Mutating a helical minibinder against a DUF4326 domain-containing protein

The target was a DUF4326 domain-containing protein from Pseudomonadota, possibly just one domain of it: MDKPKRIQLSRAKGWRMPPNTVKVDRTTKWGNPFVPGKPAPFGPTKGAIVADKRHAFVLFRSLAPLDAKLVAAARAELAGRNLACWCGKPDPYEDACHAAVLLELANAEEVAVLKEAIGG

The starting design was a 68-residue minibinder: SRRRQARRAIKGHRAYFRRIYRRAMAKASDEERAEIDSWYRRKLRMTRRDLMEIYGLSDDEYDRLAAQ

All structures and effects on binding here were computed, and none has been tested by experiment.

The starting design met the target with two helices. On helix 1, R8 hydrogen-bonded to the backbone of target K46, H13 and Y16 lay against target P44, Y16 also reached target G43 and L63, and I20 met target I118. On helix 2, D50 formed salt bridges with target R54 and R61, and E53 with target R54. Binder I54 rested on target R54, H55 and V58, and Y55 on target A51. Each new design was made from, and compared with, the parent, meaning the leading design at that point.

1. Y16->F removed the hydroxyl from a helix 1 ring that touched target G43, P44 and L63. The design was predicted to bind worse than the parent. F16 kept target P44 and L63 and exchanged G43 for L66, suggesting a small change in how the ring sat. Y16 stayed.

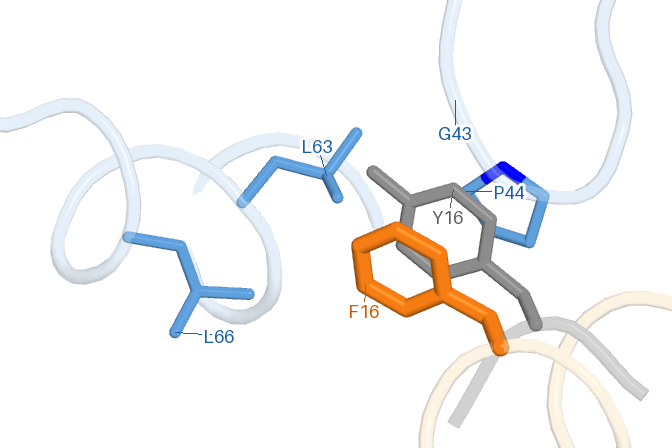
Y16->F beside target G43, P44, L63 and L66, with the old side chain gray, the new one orange and target residues blue. In every panel, a dashed line is a polar contact in that particular model; the text goes by what most predictions agree on, which may be fewer bonds.

2. G12->A/H13->F changed neighbors on helix 1, where G12 grazed target P44 and H13 lay against it. This design scored above the parent and replaced it. A12 now rested on target P44, while F13 reached target P44, T45, L59 and L63, although binder R8 lost its hold on target K46 and A48. Phenylalanine probably suited this largely nonpolar patch, and alanine favors a helix more than glycine does, but their contributions could not be separated.

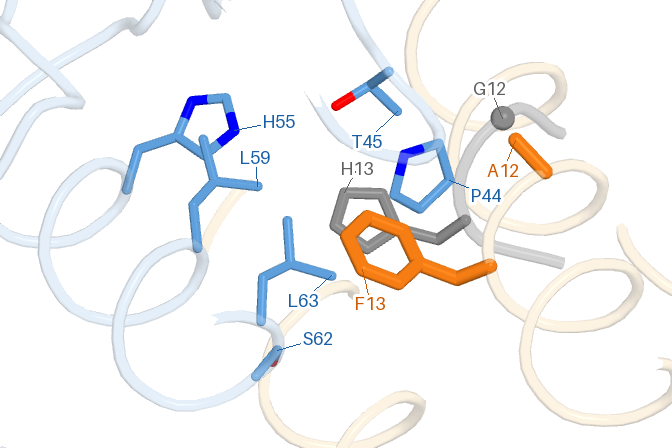
G12->A/H13->F among target P44, T45, H55, L59, S62 and L63.

3. A12->W/Y16->L/I20->K altered helix 1, where A12 touched target P44, Y16 target P44, L63 and L66, and I20 target L66 and I118. Predicted binding was far weaker. W12 spread over target P44, L63 and L66, L16 kept only L66, and K20 hydrogen-bonded to the backbone of target I118. Binder F13 lost target T45 and L59, so the bulky tryptophan may have pushed it out of place.

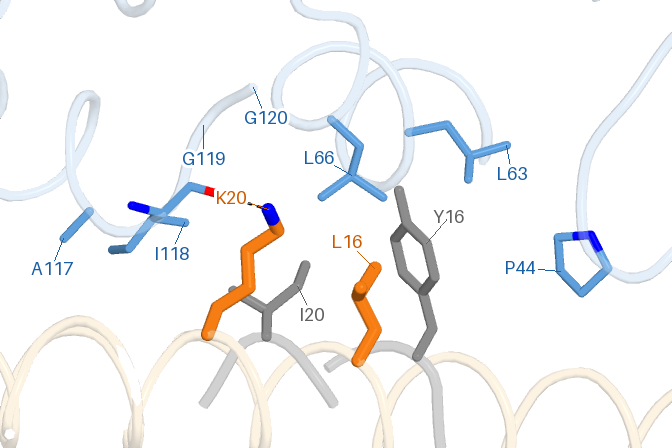
Y16->L and I20->K near target P44, L63, L66 and I118.

4. A9->H/I20->F enlarged A9, which skimmed target T45, and I20, which lay on target L66 and I118. The design scored far below the parent. H9 met target T45 and F20 kept the isoleucine's partners, but binder E32 and I36 came away from target V113. The added bulk on helix 1 may have disturbed the seating of helix 2.

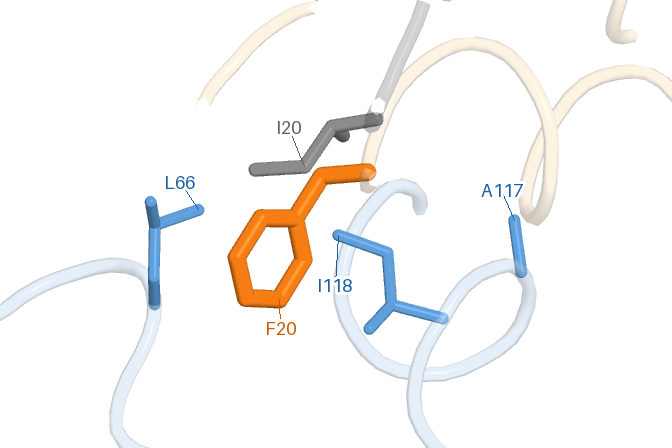
I20->F next to target L66, A117 and I118.

5. A12->V put a branched side chain in place of the methyl group against target P44. It was predicted to bind much more weakly. The binder shifted, leaving V12 without a lasting target contact and moving F13 from target P44, T45 and L59 toward S62 and L66. Position 12 appeared to have little room to spare.

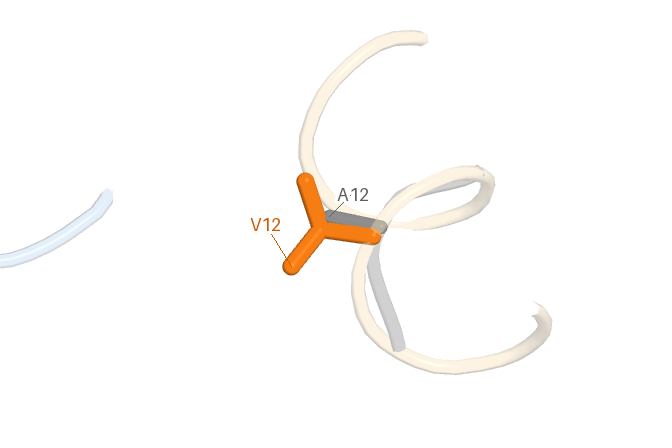
A12->V, with the parent superimposed on the variant.

6. Y16->V/W39->N/Y55->R replaced three aromatic residues: Y16 on target P44, L63 and L66, W39 on target L114, and Y55 at the edge of target H55. The result fell far below the parent. The binder could not be placed reliably, so no new contacts could be read. Losing so much ring surface at once was a possible cause.

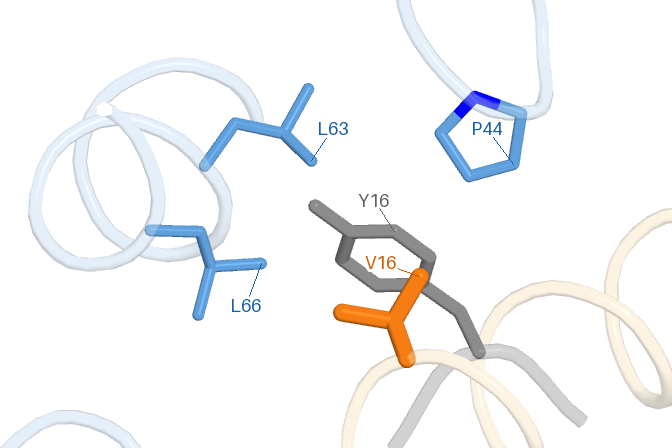
Y16->V near target P44, L63 and L66.

7. F13->I/A24->Q/Y55->F changed F13, which lay among target P44, T45, L59 and L63, along with A24, which brushed target V113, L114 and A117, and Y55, which brushed target H55. The design was predicted to bind far worse, and its position on the target was uncertain. Isoleucine may have lacked the reach of the F13 ring, though the other mutations could also have been responsible.

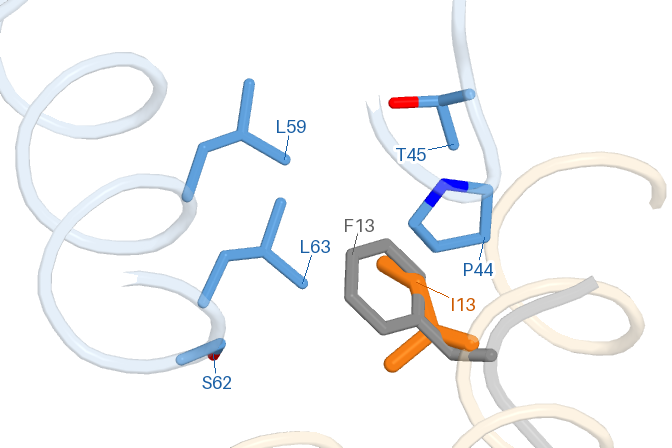
F13->I among target P44, T45, L59, S62 and L63.

8. W39->F shrank the helix 2 ring that leaned on target L114. It scored below the parent. F39 touched target L66 as well as L114, and binder K43 gained a hydrogen bond to the backbone of target S62. These added contacts did not explain the decline, although phenylalanine does lack tryptophan's hydrogen-bonding NH group. W39 stayed.

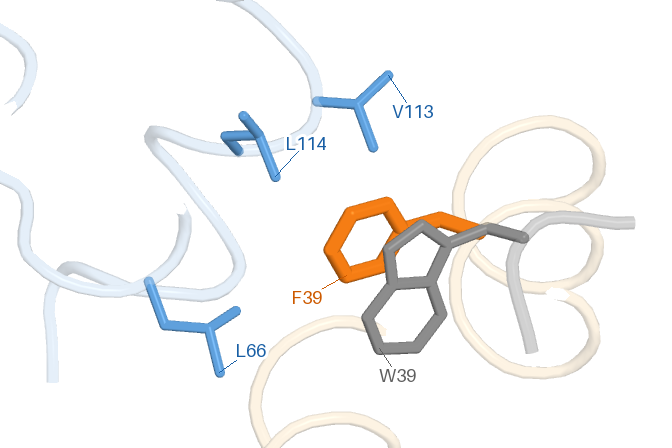
W39->F beside target L66, V113 and L114.

9. A9->V/E35->D enlarged A9, just within reach of target T45, and shortened E35, which touched target V111 from helix 2. Binding was predicted to be much weaker. V9 met target T45 and D35 met target V113, while binder F13 lost target T45, and binder Y16 and I20 lost target L66. Either mutation could have tilted helix 1 off its nonpolar contacts.

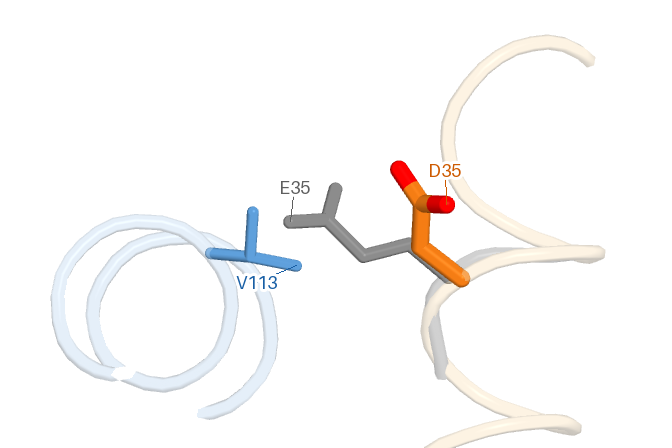
E35->D near target V113, with the parent superimposed on the variant.

10. R23->V/D50->Q removed a charge from each helix. R23 had hydrogen-bonded to the backbone of target A117, and D50 had touched target V58 and paired with target R61. The design scored far below the parent, with no dependable placement. Valine has no side-chain hydrogen-bond donor and glutamine cannot form a salt bridge, so either loss may have mattered.

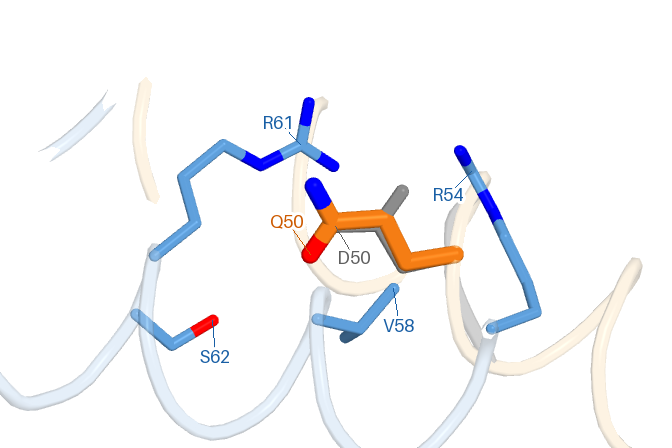
D50->Q near target R54, V58, R61 and S62, with the variant superimposed on the parent.

11. E53->L replaced the helix 2 glutamate that lay along target R54 and formed a salt bridge with it. This design was predicted to bind far more weakly. L53 made only glancing contact with the arginine. As the sole mutation, it gave good reason to infer that target R54 favored an acidic partner.

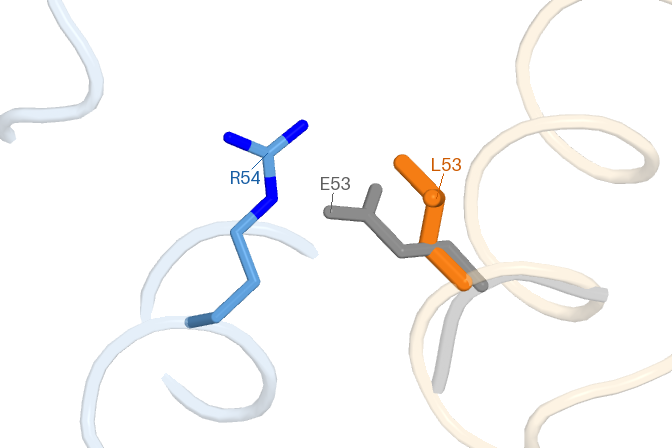
E53->L opposite target R54.

12. E32->D/E53->L/I54->F changed three helix 2 residues: E32 on target V113, E53 paired with target R54, and I54 on target H55 and V58. The score was far below the parent's, and the model gave no trustworthy arrangement of the complex. Because E53->L had been costly alone, little could be learned about the other two mutations.

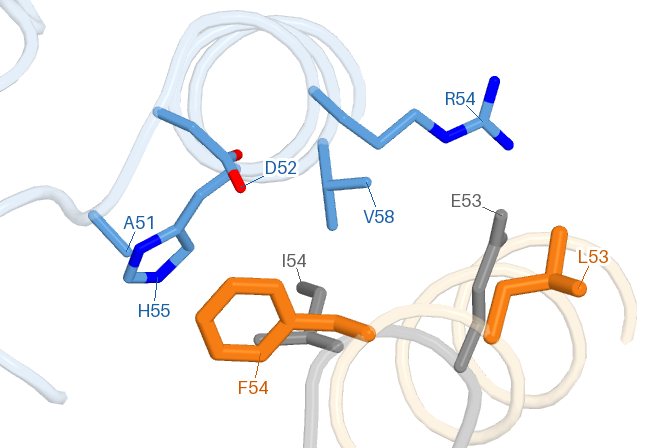
E53->L and I54->F near target A51, D52, R54, H55 and V58.

13. R23->A/K43->P replaced R23, bonded to the backbone of target A117, and K43, which lightly touched target R61 and S62. The design was predicted to bind much worse, and where it would sit was unclear. Proline lacks the backbone NH that a helix needs and may have distorted helix 2, while alanine could not supply the arginine's hydrogen bond.

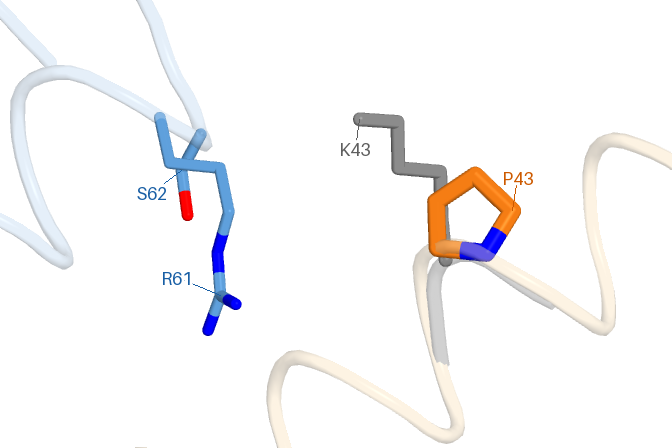
K43->P near target R61 and S62, with the variant superimposed on the parent.

14. F13->Y/R23->A/E32->D added a hydroxyl to the ring among target P44, T45, L59 and L63, trimmed the arginine bonded to target A117, and shortened the glutamate on target V113. It scored far below the parent. Y13 left target P44, T45 and L59 and hydrogen-bonded to the backbone of target S62. A23 only grazed target A117, and D32 moved to target V111. The hydroxyl may have drawn the ring out of its patch, but it was not tested alone.

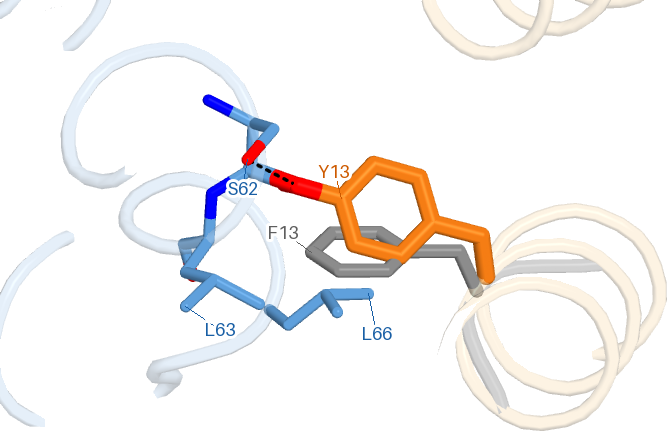
F13->Y near target S62, L63 and L66, with the parent superimposed on the variant.

15. I20->V took one carbon from the helix 1 residue touching target L66 and I118. The design was predicted to bind more tightly and became the parent. V20 kept target L66 and let go of I118, and binder R49 was no longer close to the like-charged target R61. That relief may have helped, although it also occurred in design 4. A compact side chain perhaps fitted position 20 more easily, consistent with the earlier lysine and phenylalanine designs.

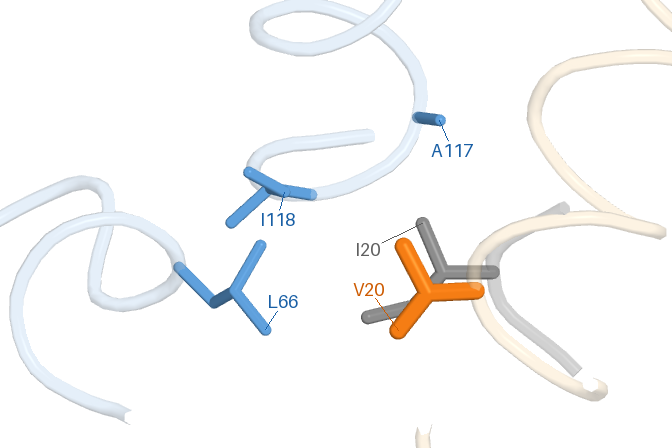
I20->V beside target L66, A117 and I118.

16. A12->Q/R23->N/E32->F changed the residues touching target P44, A117 and V113, respectively. Predicted binding was far worse than the parent's. Q12 still met target P44 and F32 still met target V113, but N23 lost the hydrogen bond to the backbone of target A117. Asparagine was probably too short to stand in for arginine, though the larger residues at 12 and 32 may have contributed.

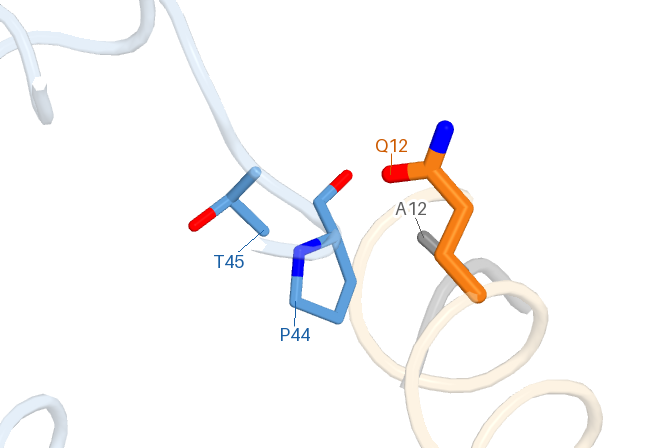
A12->Q next to target P44 and T45.

17. Y16->L/W39->Q/M46->Q replaced Y16 on target P44, L63 and L66, W39 on target L114, and M46 at the fringe of target R61. The design scored above the parent and took its place. Q39 hydrogen-bonded to target E110 and the backbone of V111 and V113, while touching V113 and L114. L16 met target P44, L66 and E116, and Q46 remained peripheral. Binder R19 gained a salt bridge with target E116, and V20 moved from target L66 to L114 and K115. Glutamine's amide, both donor and acceptor, plausibly suited the loop's exposed backbone, but no mutation was isolated. Y16->L had also appeared in design 3, with different companions and the opposite outcome.

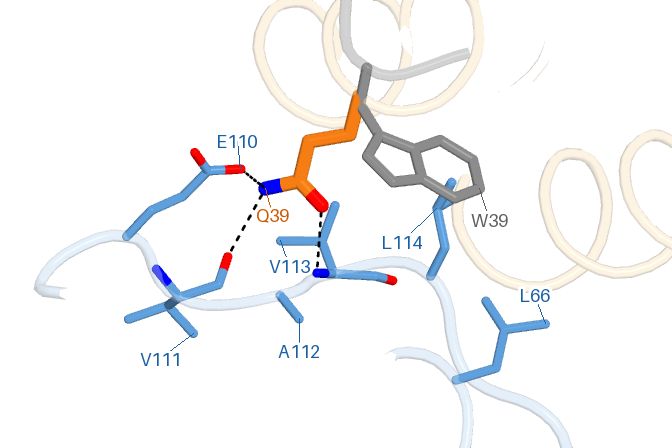
W39->Q among target L66 and loop residues E110 to L114.

18. A12->V/R19->D/Q39->M altered A12 on target P44, R19 paired with target E116, and Q39 bonded to the target's E110 to V113 stretch. The design was predicted to bind far more weakly. V12 still touched target P44, D19 had no persistent partner, and M39 lay on target E110, V111 and L114 without the hydrogen bonds. Losing these polar links probably hurt, although A12->V had already been costly alone in an earlier parent.

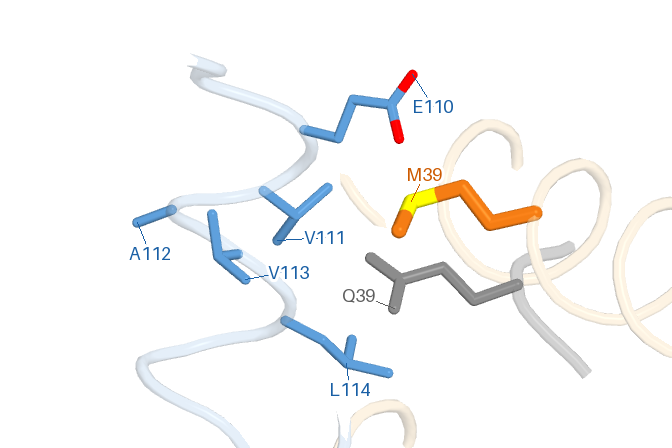
Q39->M along target E110 to L114.

19. I36->W enlarged the helix 2 residue resting on target V113. It scored below the parent. W36 covered target A112, V113 and L114, but binder L16 and R19 lost target E116, and binder V20 lost target K115. The large ring seemed to gain local contact at the expense of the loop's fit against helix 1. I36 stayed.

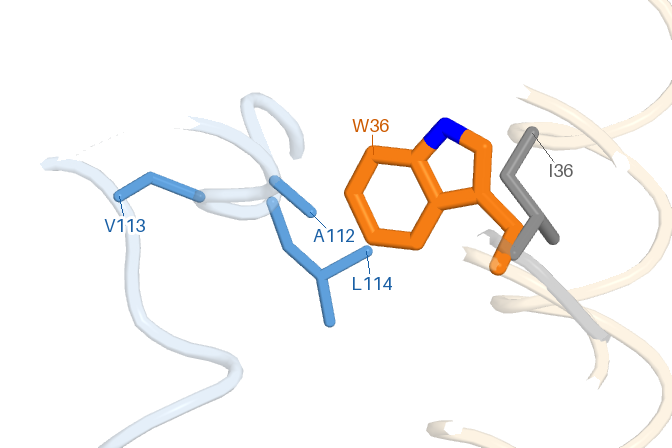
I36->W against target A112, V113 and L114.

Design 17 was the best overall, carrying G12->A/H13->F/Y16->L/I20->V/W39->Q/M46->Q. It was predicted to bind far better than the starting design, with a confidently modeled interface.

Final sequence: SRRRQARRAIKAFRALFRRVYRRAMAKASDEERAEIDSQYRRKLRQTRRDLMEIYGLSDDEYDRLAAQ

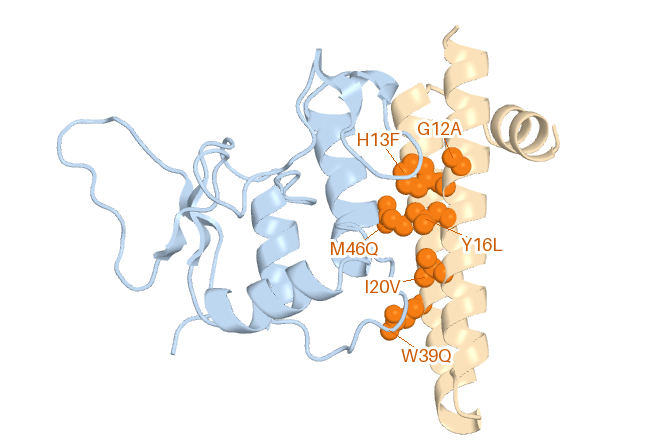
The final complex, with the target pale blue, the binder pale orange and side chains that differ from the start as orange spheres.

The predictions favored a binder that served three regions of this target. The largely nonpolar patch of target P44, T45, L59, L63 and L66 took a small alanine at binder position 12, phenylalanine at 13, and further nonpolar cover from L16 and F17.

The target loop from E110 to E116 favored modest nonpolar side chains mixed with polar partners. Binder V20 and I36 lay against it, Q39 hydrogen-bonded to target E110 and the loop backbone, and R42 paired with target E110. Binder R19 and R23 both paired with target E116, and R23 also bonded to the backbone of target K115.

The target helix bearing R54 and R61 favored acids, binder E53 and D50 respectively. Binder I54 covered target H55 and V58, and K43 bonded to the backbone of target R61 and S62.

Single mutations argued against valine at binder position 12, phenylalanine at 16 or 39, tryptophan at 36, and leucine in place of the acid at 53. Combined mutations argued, less firmly, against enlarging positions 9 or 20, replacing F13, shortening R23, removing the charge of R19 or D50, and putting proline in helix 2. Added contact alone did not ensure tighter predicted binding, since a larger side chain often gained its neighbors while the binder lost contacts elsewhere.